Substitutions in an antibody Fv against Cryptosporidium SRP19

The target, a putative signal recognition particle 19 protein from Cryptosporidium: MVTPLSSDDTDVSRWKVIYPAYIDKNKTISKGRLISTRHCIECPNVAEMAEICVQLGIPYKIECKRYPRDFMVLGRLRYKLFNKDGDAFNDEILTKKMLLIHMGQNIPKLKSRLSQINSSSSSSSSSSTGKGTGVAGKCKNKHKKK

The starting Fv: VH: QVQLQESGPGLVKPSETLSLTCTVSGGSVSRGGGSWGWIRQPPGKGLEWIGSIFSRGLTSYNPSLKSRVTISVDTSKNQFSLKMNSMTAADTAVYYCARSILLRLKERGGSVVYAVAYWGQGTLVTVSS VL: QSALTQPPSVSGAPGQRVAISCTGSSALIGDDSLVHWYQQLPRTAPKLLIYGNDLRPSGVPDRFSGSQSGTSASLVITGLQPEDEADYFCQSWEEDTLLIVFGTGTKVTVL

Modelled complex:
Amino acid sequence: MVTPLSSDDTDVSRWKVIYPAYIDKNKTISKGRLISTRHCIECPNVAEMAEICVQLGIPYKIECKRYPRDFMVLGRLRYKLFNKDGDAFNDEILTKKMLLIHMGQNIPKLKSRLSQINSSSSSSSSSSTGKGTGVAGKCKNKHKKK
Amino acid sequence: QVQLQESGPGLVKPSETLSLTCTVSGGSVSRGGGSWGWIRQPPGKGLEWIGSIFSRGLTSYNPSLKSRVTISVDTSKNQFSLKMNSMTAADTAVYYCARSILLRLKERGGSVVYAVAYWGQGTLVTVSS
Amino acid sequence: QSALTQPPSVSGAPGQRVAISCTGSSALIGDDSLVHWYQQLPRTAPKLLIYGNDLRPSGVPDRFSGSQSGTSASLVITGLQPEDEADYFCQSWEEDTLLIVFGTGTKVTVL
């Protein structure tokens, strides 16, 4: 996992926190979704969210904690939008929701995400009977089958 | 300081694609801190936001137009553009390119301004046989 | 399908005060949601008149002022002048979607 942008005396525990549930299309607001489903995605995870932070220049730290409102959601991401002088790290990302929307639109474009889609599609279409594909893996905090 | 100028055809036939270009001067189209966008106004009517593009390629489109609209940037020419498919007579309007600015107001609890700060002069696009 | 509603027209004599309302949902107008105003003179592009509810860009006369309370914002013109005859639009945005939303527009007529 990628380390924080700076390892100096800044206390990462005071950074803001976001969870994958915040952008998960399959979560209700009561389960923690924070933005419109039109900007949400299937099965987001902290590694993908971190990749977007790298692309945006946003400092982050991944933490291995379960989401309080939904125990099936694993991991959270700490981040900062502003440096000590109050200057934005990315002047187009000024709120938590803006960061979340950028993640929702750009995670589907990640190479890892496209590889997963191709692999899942190939698996479900090639070896099963025409009707047996209904048991393809559901959206979970789990990886692809071994 | 930033100036915007629309260019493109003033007449488009029904079902064809509108293609407009906005040339940016007094600044770079790669500049962050806002978005580049298109707004239209049918004659005698109000303003309708079409869509916007941010410096890293994030797009946002009016849901009623989303299926027919693409906004893109050409950094080598310092331009951004609008393509709108399947034009009809209802799409006859003045089309403005625009620069919207993001600003965080610390005195307002960090509330964010997202406002259209710079407008082009507008170009009339008529959809007619 | 968020909307910002304005009266279609308001009028006043020179020197008078006119007010233009802009109403919408709490997502568009509220404590964390700022409203901006544009003046569109006849046959010209709109120009930013007020931003952040009440801030004036350089060059905008102080007879133009704005305010916000609840789910309503207001643009006030004091000392109304003939050149203020124009269309006025409010604007906000939906943060959850990054949609820019314009008001329905108000024609100000100077009598």
């Amino acid at each position: 996992m990628v380390t924080p942008l700076s390892s100096d005396d800044t206390d990462v525990s005071r950074w803001k926190v976001i969870y994958p549930a915040y952008i998960d299309k399959n979560k209700t607001i009561s389960k923690g979704r924070l933005i419109s489903t039109r900007h949400c995605i299937e099965c987001p995870n902290v590694a993908e969210m971190a990749e977007i932070c790298v692309q945006l220049g946003i400092p982050y730290k991944i933490e291995c904690k379960r989401y309080p409102r939904d125990f099936m959601v694993l991991g959270r991401l700490r981040y900062k939008l502003f440096n000590k002088d109050g200057d934005a790290f990315n002047d187009e990302i000024l709120t938590k929701k803006m960061l979340l929307i950028h993640m929702g639109q750009n995670i589907p474009k990640l190479k890892s995400r496209l590889s997963q889609i191709n692999s899942s599609s190939s698996s479900s279409s090639s070896s099963s009977t025409g009707k047996g594909t209904g048991v393809a893996g559901k959206c979970k905090n789990k990886h692809k089958k071994k | 300081q930033v100036q915007l100028q629309e260019s493109g055809p003033g007449l488009v036939k029904p079902s064809e694609t509108l293609s407009l270009t906005c040339t940016v001067s007094g600044g770079s189209v790669s500049r962050g801190g806002g978005s580049w966008g298109w707004i239209r106004q049918p004659p005698g009517k109000g303003l309708e936001w079409i869509g916007s593009i941010f410096s890293r390629g994030l797009t946002s489109y009016n849901p009623s137009l989303k299926s027919r609209v693409t906004i893109s940037v050409d950094t080598s020419k310092n331009q951004f553009s609008l393509k709108m498919n399947s034009m009809t007579a209802a799409d006859t309007a003045v089309y403005y390119c625009a620069r919207s600015i993001l600003l965080r107001l610390k005195e307002r609890g960090g509330s964010v301004v997202y406002a259209v700060a710079y407008w082009g002069q507008g170009t009339l696009v008529t959809v007619s046989s | 399908q968020s909307a910002l509603t304005q009266p279609p027209s308001v009028s006043g004599a020179p020197g008078q005060r006119v007010a233009i309302s802009c109403t919408g949902s709490s997502a568009l107008i509220g404590d964390d949601s700022l409203v901006h105003w544009y003046q569109q003179l006849p046959r010209t592009a709109p120009k930013l008149l007020i931003y952040g509810n009440d801030l004036r860009p350089s060059g905008v006369p102080d007879r133009f002022s704005g305010s916000q309370s609840g789910t309503s914002a207001s643009l006030v013109i004091t000392g109304l002048q003939p050149e203020d005859e124009a269309d006025y639009f409010c604007q906000s945005w939906e943060e959850d979607t990054l949609l820019i939303v314009f008001g329905t527009g108000t024609k100000v007529t100077v009598l």

Binder residues carry HC (heavy chain) or LC (light chain), and all others belong to the target. Numbering runs sequentially along each chain and follows no antibody scheme. The site centres on the loop around Asp91 and Glu92 and the following helix, from Lys97 to Gln105. The heavy chain reaches both, while CDR-L3 meets Thr95 and the helix. All structures and outcomes here are predictions, untested by experiment.

1. HC R56T and HC L58M change CDR-H2, where the arginine hydrogen-bonds to the Gln55 backbone and the leucine rests against Ile101, His102 and Gln105. The modelled interface improves, and this design becomes the parent. HC Thr56 lies against Leu56, Glu92 and His102, hydrogen-bonding to the latter two, while HC Met58 keeps Ile101 and His102. The shorter threonine may fit more closely, though neither substitution is tested alone.

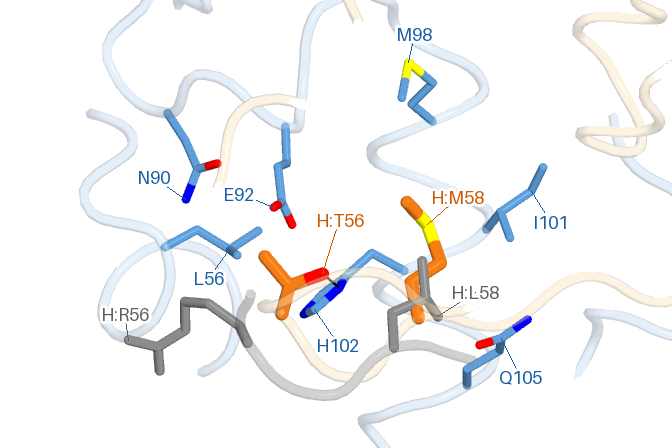
HC R56T and HC L58M, with old side chains gray and new ones orange, near target Leu56, Glu92, Ile101 and His102 in blue. Each close-up shows one of several predicted models, with close polar atoms joined by dashes; the discussion ignores those that don't recur across predictions.

2. HC R31S and HC G32S alter residues that only graze the Asp91–Glu92 loop, and LC T97D alters one with a backbone hydrogen bond to His39. The design comes out ahead in the prediction, and all three are carried forward. HC Ser31 stays marginal, but HC Ser32 hydrogen-bonds to Asp91 and contacts Glu92. LC Asp97 hydrogen-bonds to Ser36 and His39 and forms a salt bridge with Arg38. Better polar pairing at both spots is the likely reason.

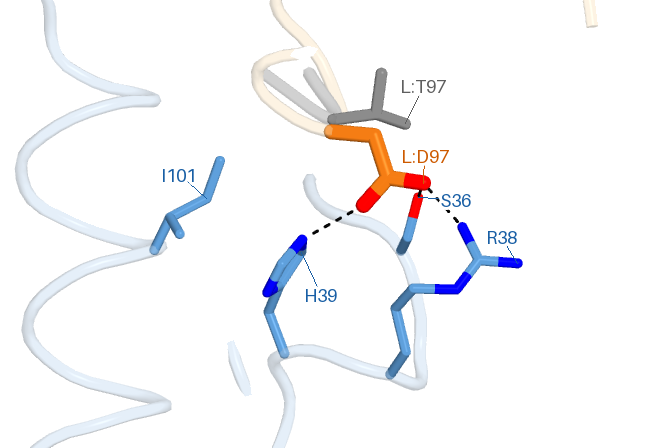
LC T97D beside target Ser36, Arg38 and His39.

3. HC F54I, HC K106P and LC D97E replace a ring against Glu92, a lysine engaging Asp85, Gly86 and Asp87, and the aspartate paired with Arg38. The design scores far below the parent. Proline loses the lysine's contacts, including its Asp87 salt bridge. Glutamate keeps Ser36 and Arg38 but drops His39. Isoleucine still meets Glu92, though HC Ser55 loses its backbone bond there, and HC Lys66 nears the like-charged Arg38. These costs probably add up.

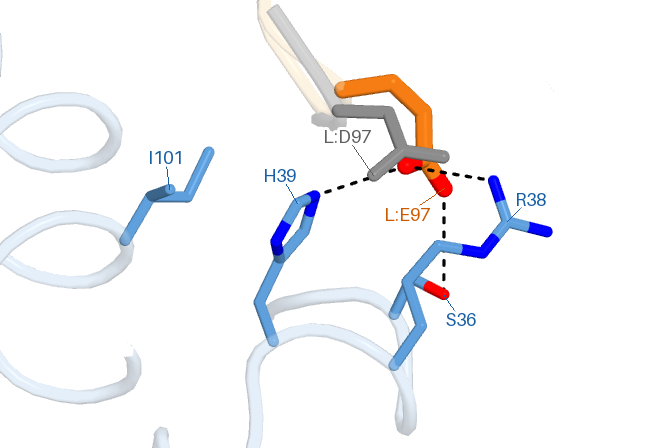
LC D97E with target Ser36, Arg38 and His39.

4. HC S31T changes a residue skimming Glu92, and HC R104N one that leans on Phe82 and hydrogen-bonds to the Gly86 backbone. The modelled interaction gets weaker. Threonine remains peripheral, while asparagine contacts Phe82 and Leu94 but lacks the Gly86 bond, perhaps because it is too short.

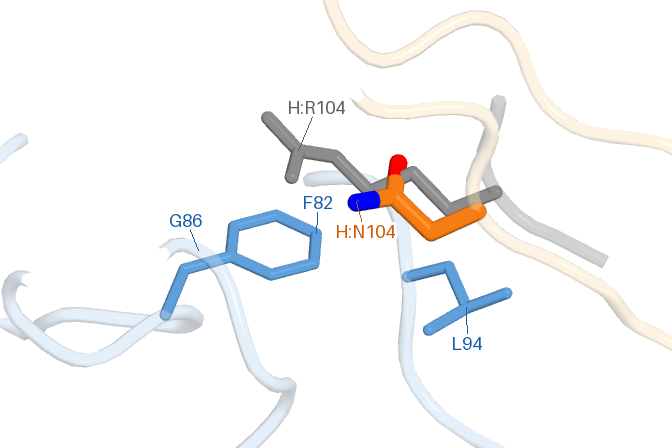
HC R104N among target Phe82, Gly86 and Leu94.

5. HC T56Y and HC T59Y replace threonines, the first against Leu56, Glu92 and His102, the second hydrogen-bonded to Gln105. This design ranks higher and becomes the parent. HC Tyr56 covers Leu56, Asn90 and Glu92, and HC Tyr59 lies against Gln105, keeping its backbone bond. HC Gly57 gains a backbone hydrogen bond to Asn106, and HC Met58 moves from Ile101 and His102 to Met98. The rings appear to reseat CDR-H2 along the helix.

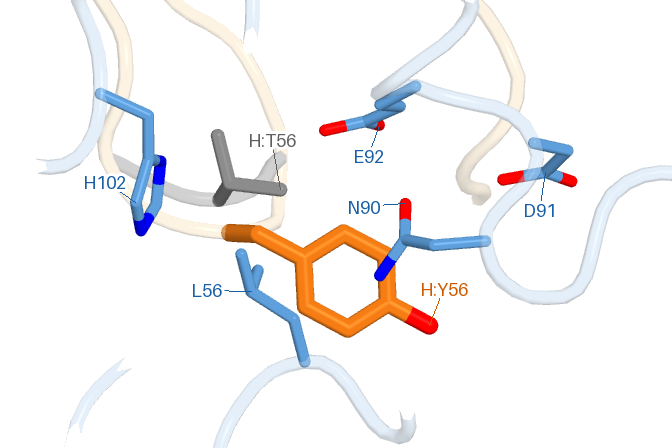
HC T56Y near target Leu56, Asn90, Glu92 and His102.

6. HC S32G and HC Y59T revert the serine bonded to Asp91 and the tyrosine against Gln105. The modelled interface deteriorates sharply. Glycine loses the Asp91 bond. Threonine hydrogen-bonds to Gln105, but the backbone bonds from HC Tyr56 to Glu92 and HC Gly57 to Asn106 disappear, suggesting that both CDRs lose their footing.

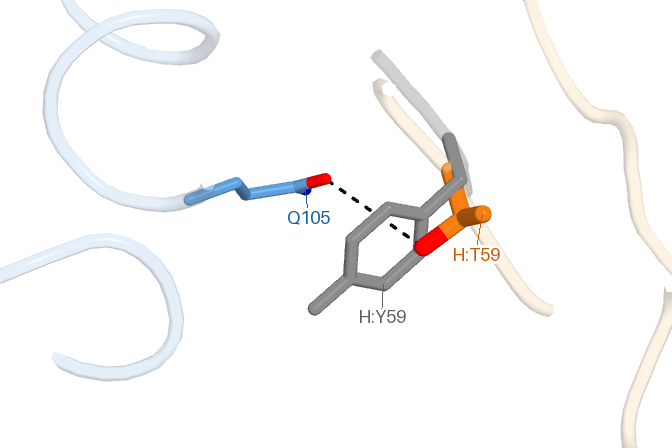
HC Y59T beside target Gln105.

7. HC F54Y and HC Y56I change two rings against Glu92, the second also touching Leu56 and Asn90. The design ranks about level with the parent, which is retained. HC Tyr54 keeps Glu92, while HC Ile56 trades Asn90 for Ile93 and His102. A branched hydrophobic side chain may therefore serve about as well as a ring at HC 56.

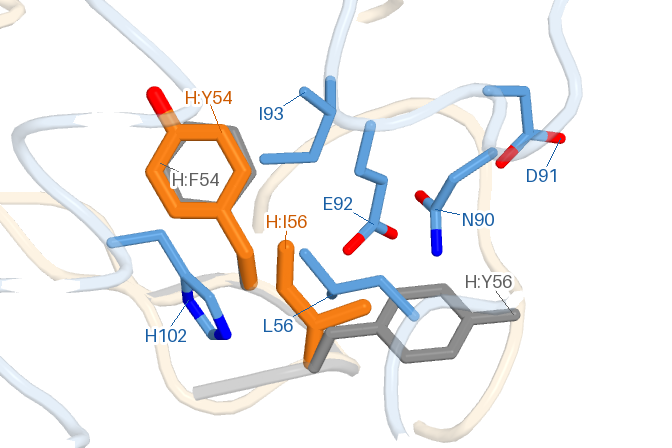
HC Y56I and HC F54Y around target Leu56, Glu92, Ile93 and His102.

8. HC G34N adds a side chain where glycine scarcely reaches Glu92, and HC Y59S removes the ring against Gln105. The design falls far behind in the prediction. Asparagine gains nothing, and serine keeps only the backbone bond. As in design 6, the Asn106 bond goes and HC Met58 leaves Met98, which suggests that HC Tyr59 supports this arrangement.

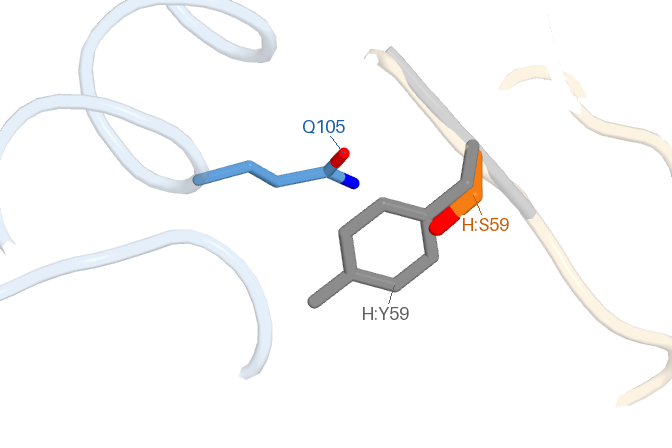
HC Y59S next to target Gln105.

9. HC G34R and HC L103I alter residues that brush Glu92 and Leu94 respectively, while HC L102F replaces a leucine against Glu92 and Met98. The design ranks much lower. Arginine and isoleucine stay marginal, phenylalanine retains only Met98, and the Asn106 bond is lost. Extra bulk near Glu92 may disturb the fit.

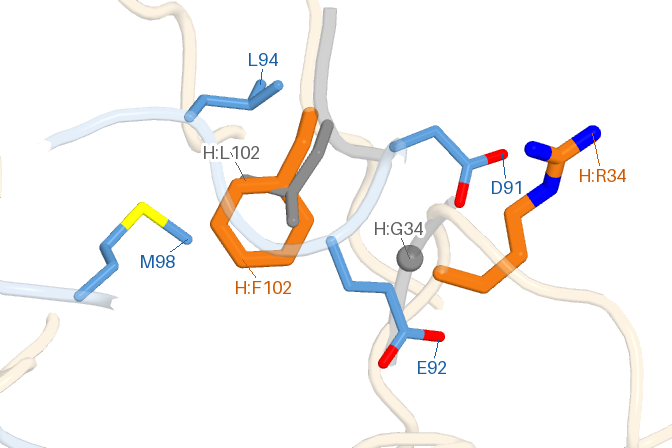
HC L102F and HC G34R with target Glu92, Leu94 and Met98.

10. HC G33D replaces a glycine with backbone bonds to Asp91 and Glu92, and HC F54Y changes the ring against Glu92. This scores far below the parent. The Fv cannot be placed reliably, so its contacts are unknown. Since HC F54Y is tolerated in design 7, suspicion falls on the aspartate, which would put negative charge beside two acidic residues.

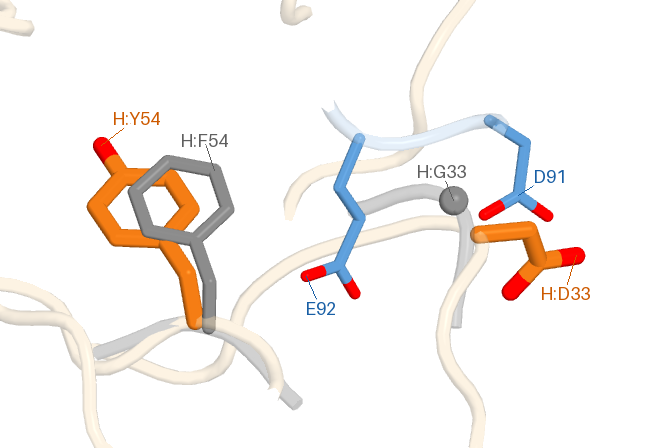
HC G33D and HC F54Y, overlaid on the parent's pose, near target Asp91 and Glu92.

11. HC G34K and HC Y61H change residues on the fringes of Glu92 and Arg38 respectively, and HC Y56F removes the hydroxyl from the ring against Leu56, Asn90 and Glu92. The modelled interaction weakens. Phenylalanine keeps those contacts and adds a backbone bond to His102, histidine gains one to Arg38, and lysine stays marginal. The Asn106 bond is lost, but such mixed changes give no clear explanation.

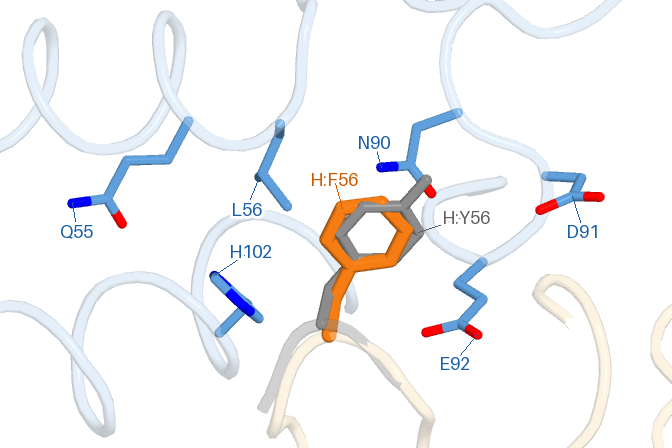
HC Y56F against target Leu56, Asn90, Glu92 and His102.

12. HC G34K and HC Y61W vary the same residues lightly touching Glu92 and Arg38. The prediction puts this design behind the parent. Neither new side chain makes a firm contact, and HC Ser32 no longer rests on Glu92. Every design replacing HC Gly34 ranks lower, so CDR-H1 may need glycine's small size or flexibility, although other substitutions always accompany the change.

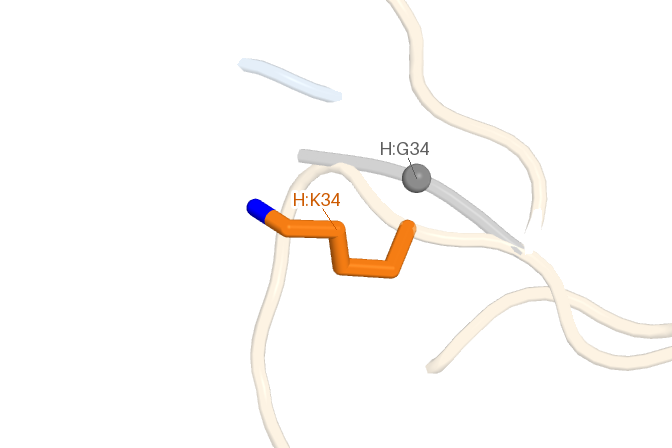
HC G34K, with no target residue near enough to draw.

13. HC K106E and LC D97P replace the salt-bridge partners of Asp87 and Arg38. The modelled interface deteriorates greatly. Glutamate only grazes Gly86, and proline contacts just His39. Both bridges are gone, as is the Asn106 bond, and Asp85 and Asp87 probably repel the new acid.

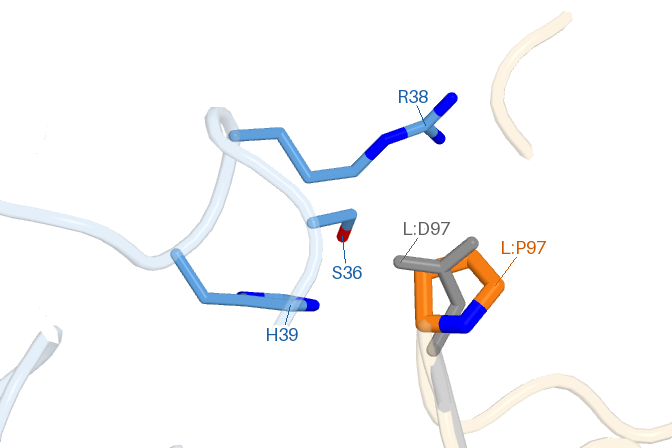
LC D97P near target Ser36, Arg38 and His39.

14. HC S31G, HC S55V and HC Y56E replace a serine skimming Glu92, a serine hydrogen-bonded to it, and the ring covering Leu56, Asn90 and Glu92. The design scores below the parent. Glycine stays marginal, valine keeps only the backbone bond, and glutamate loses Asn90 while gaining a backbone bond to His102. The Asn106 bond also goes. The missing serine hydroxyl and added negative charge near Glu92 are plausible causes.

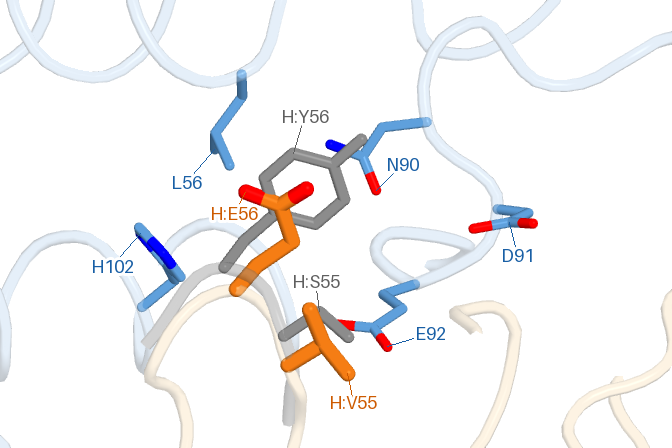
HC Y56E and HC S55V beside target Leu56, Asn90, Glu92 and His102.

The best overall is design 5, which ranks far above the start in the prediction. It carries HC R31S, HC G32S, HC R56Y, HC L58M, HC T59Y and LC T97D.

Its sequence: VH: QVQLQESGPGLVKPSETLSLTCTVSGGSVSSSGGSWGWIRQPPGKGLEWIGSIFSYGMYSYNPSLKSRVTISVDTSKNQFSLKMNSMTAADTAVYYCARSILLRLKERGGSVVYAVAYWGQGTLVTVSS VL: QSALTQPPSVSGAPGQRVAISCTGSSALIGDDSLVHWYQQLPRTAPKLLIYGNDLRPSGVPDRFSGSQSGTSASLVITGLQPEDEADYFCQSWEEDDLLIVFGTGTKVTVL

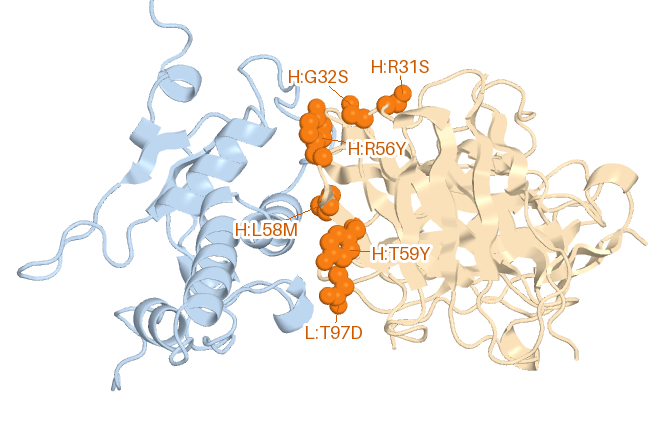
The final complex, with the target pale blue, the binder pale orange and side chains that differ from the start as orange spheres.

Because substitutions always come in groups, individual preferences are inferences. Around Asp91 and Glu92, the predictions favor small hydrogen-bonding side chains at HC 32 and 55, glycines at HC 33 and 34, a ring at HC 54 and leucine at HC 102. They favor tyrosine, or perhaps isoleucine, at HC 56 against Leu56, and tyrosine at HC 59 against Gln105.

At the edges they favor complementary charges: HC Lys106 for Asp87, LC Asp96 for Lys97 and LC Asp97 for Arg38, with HC Arg104 reaching the Gly86 backbone. They disfavor acids facing the acidic loop, added bulk at HC 34, small residues at HC 59 and prolines in place of salt-bridge partners.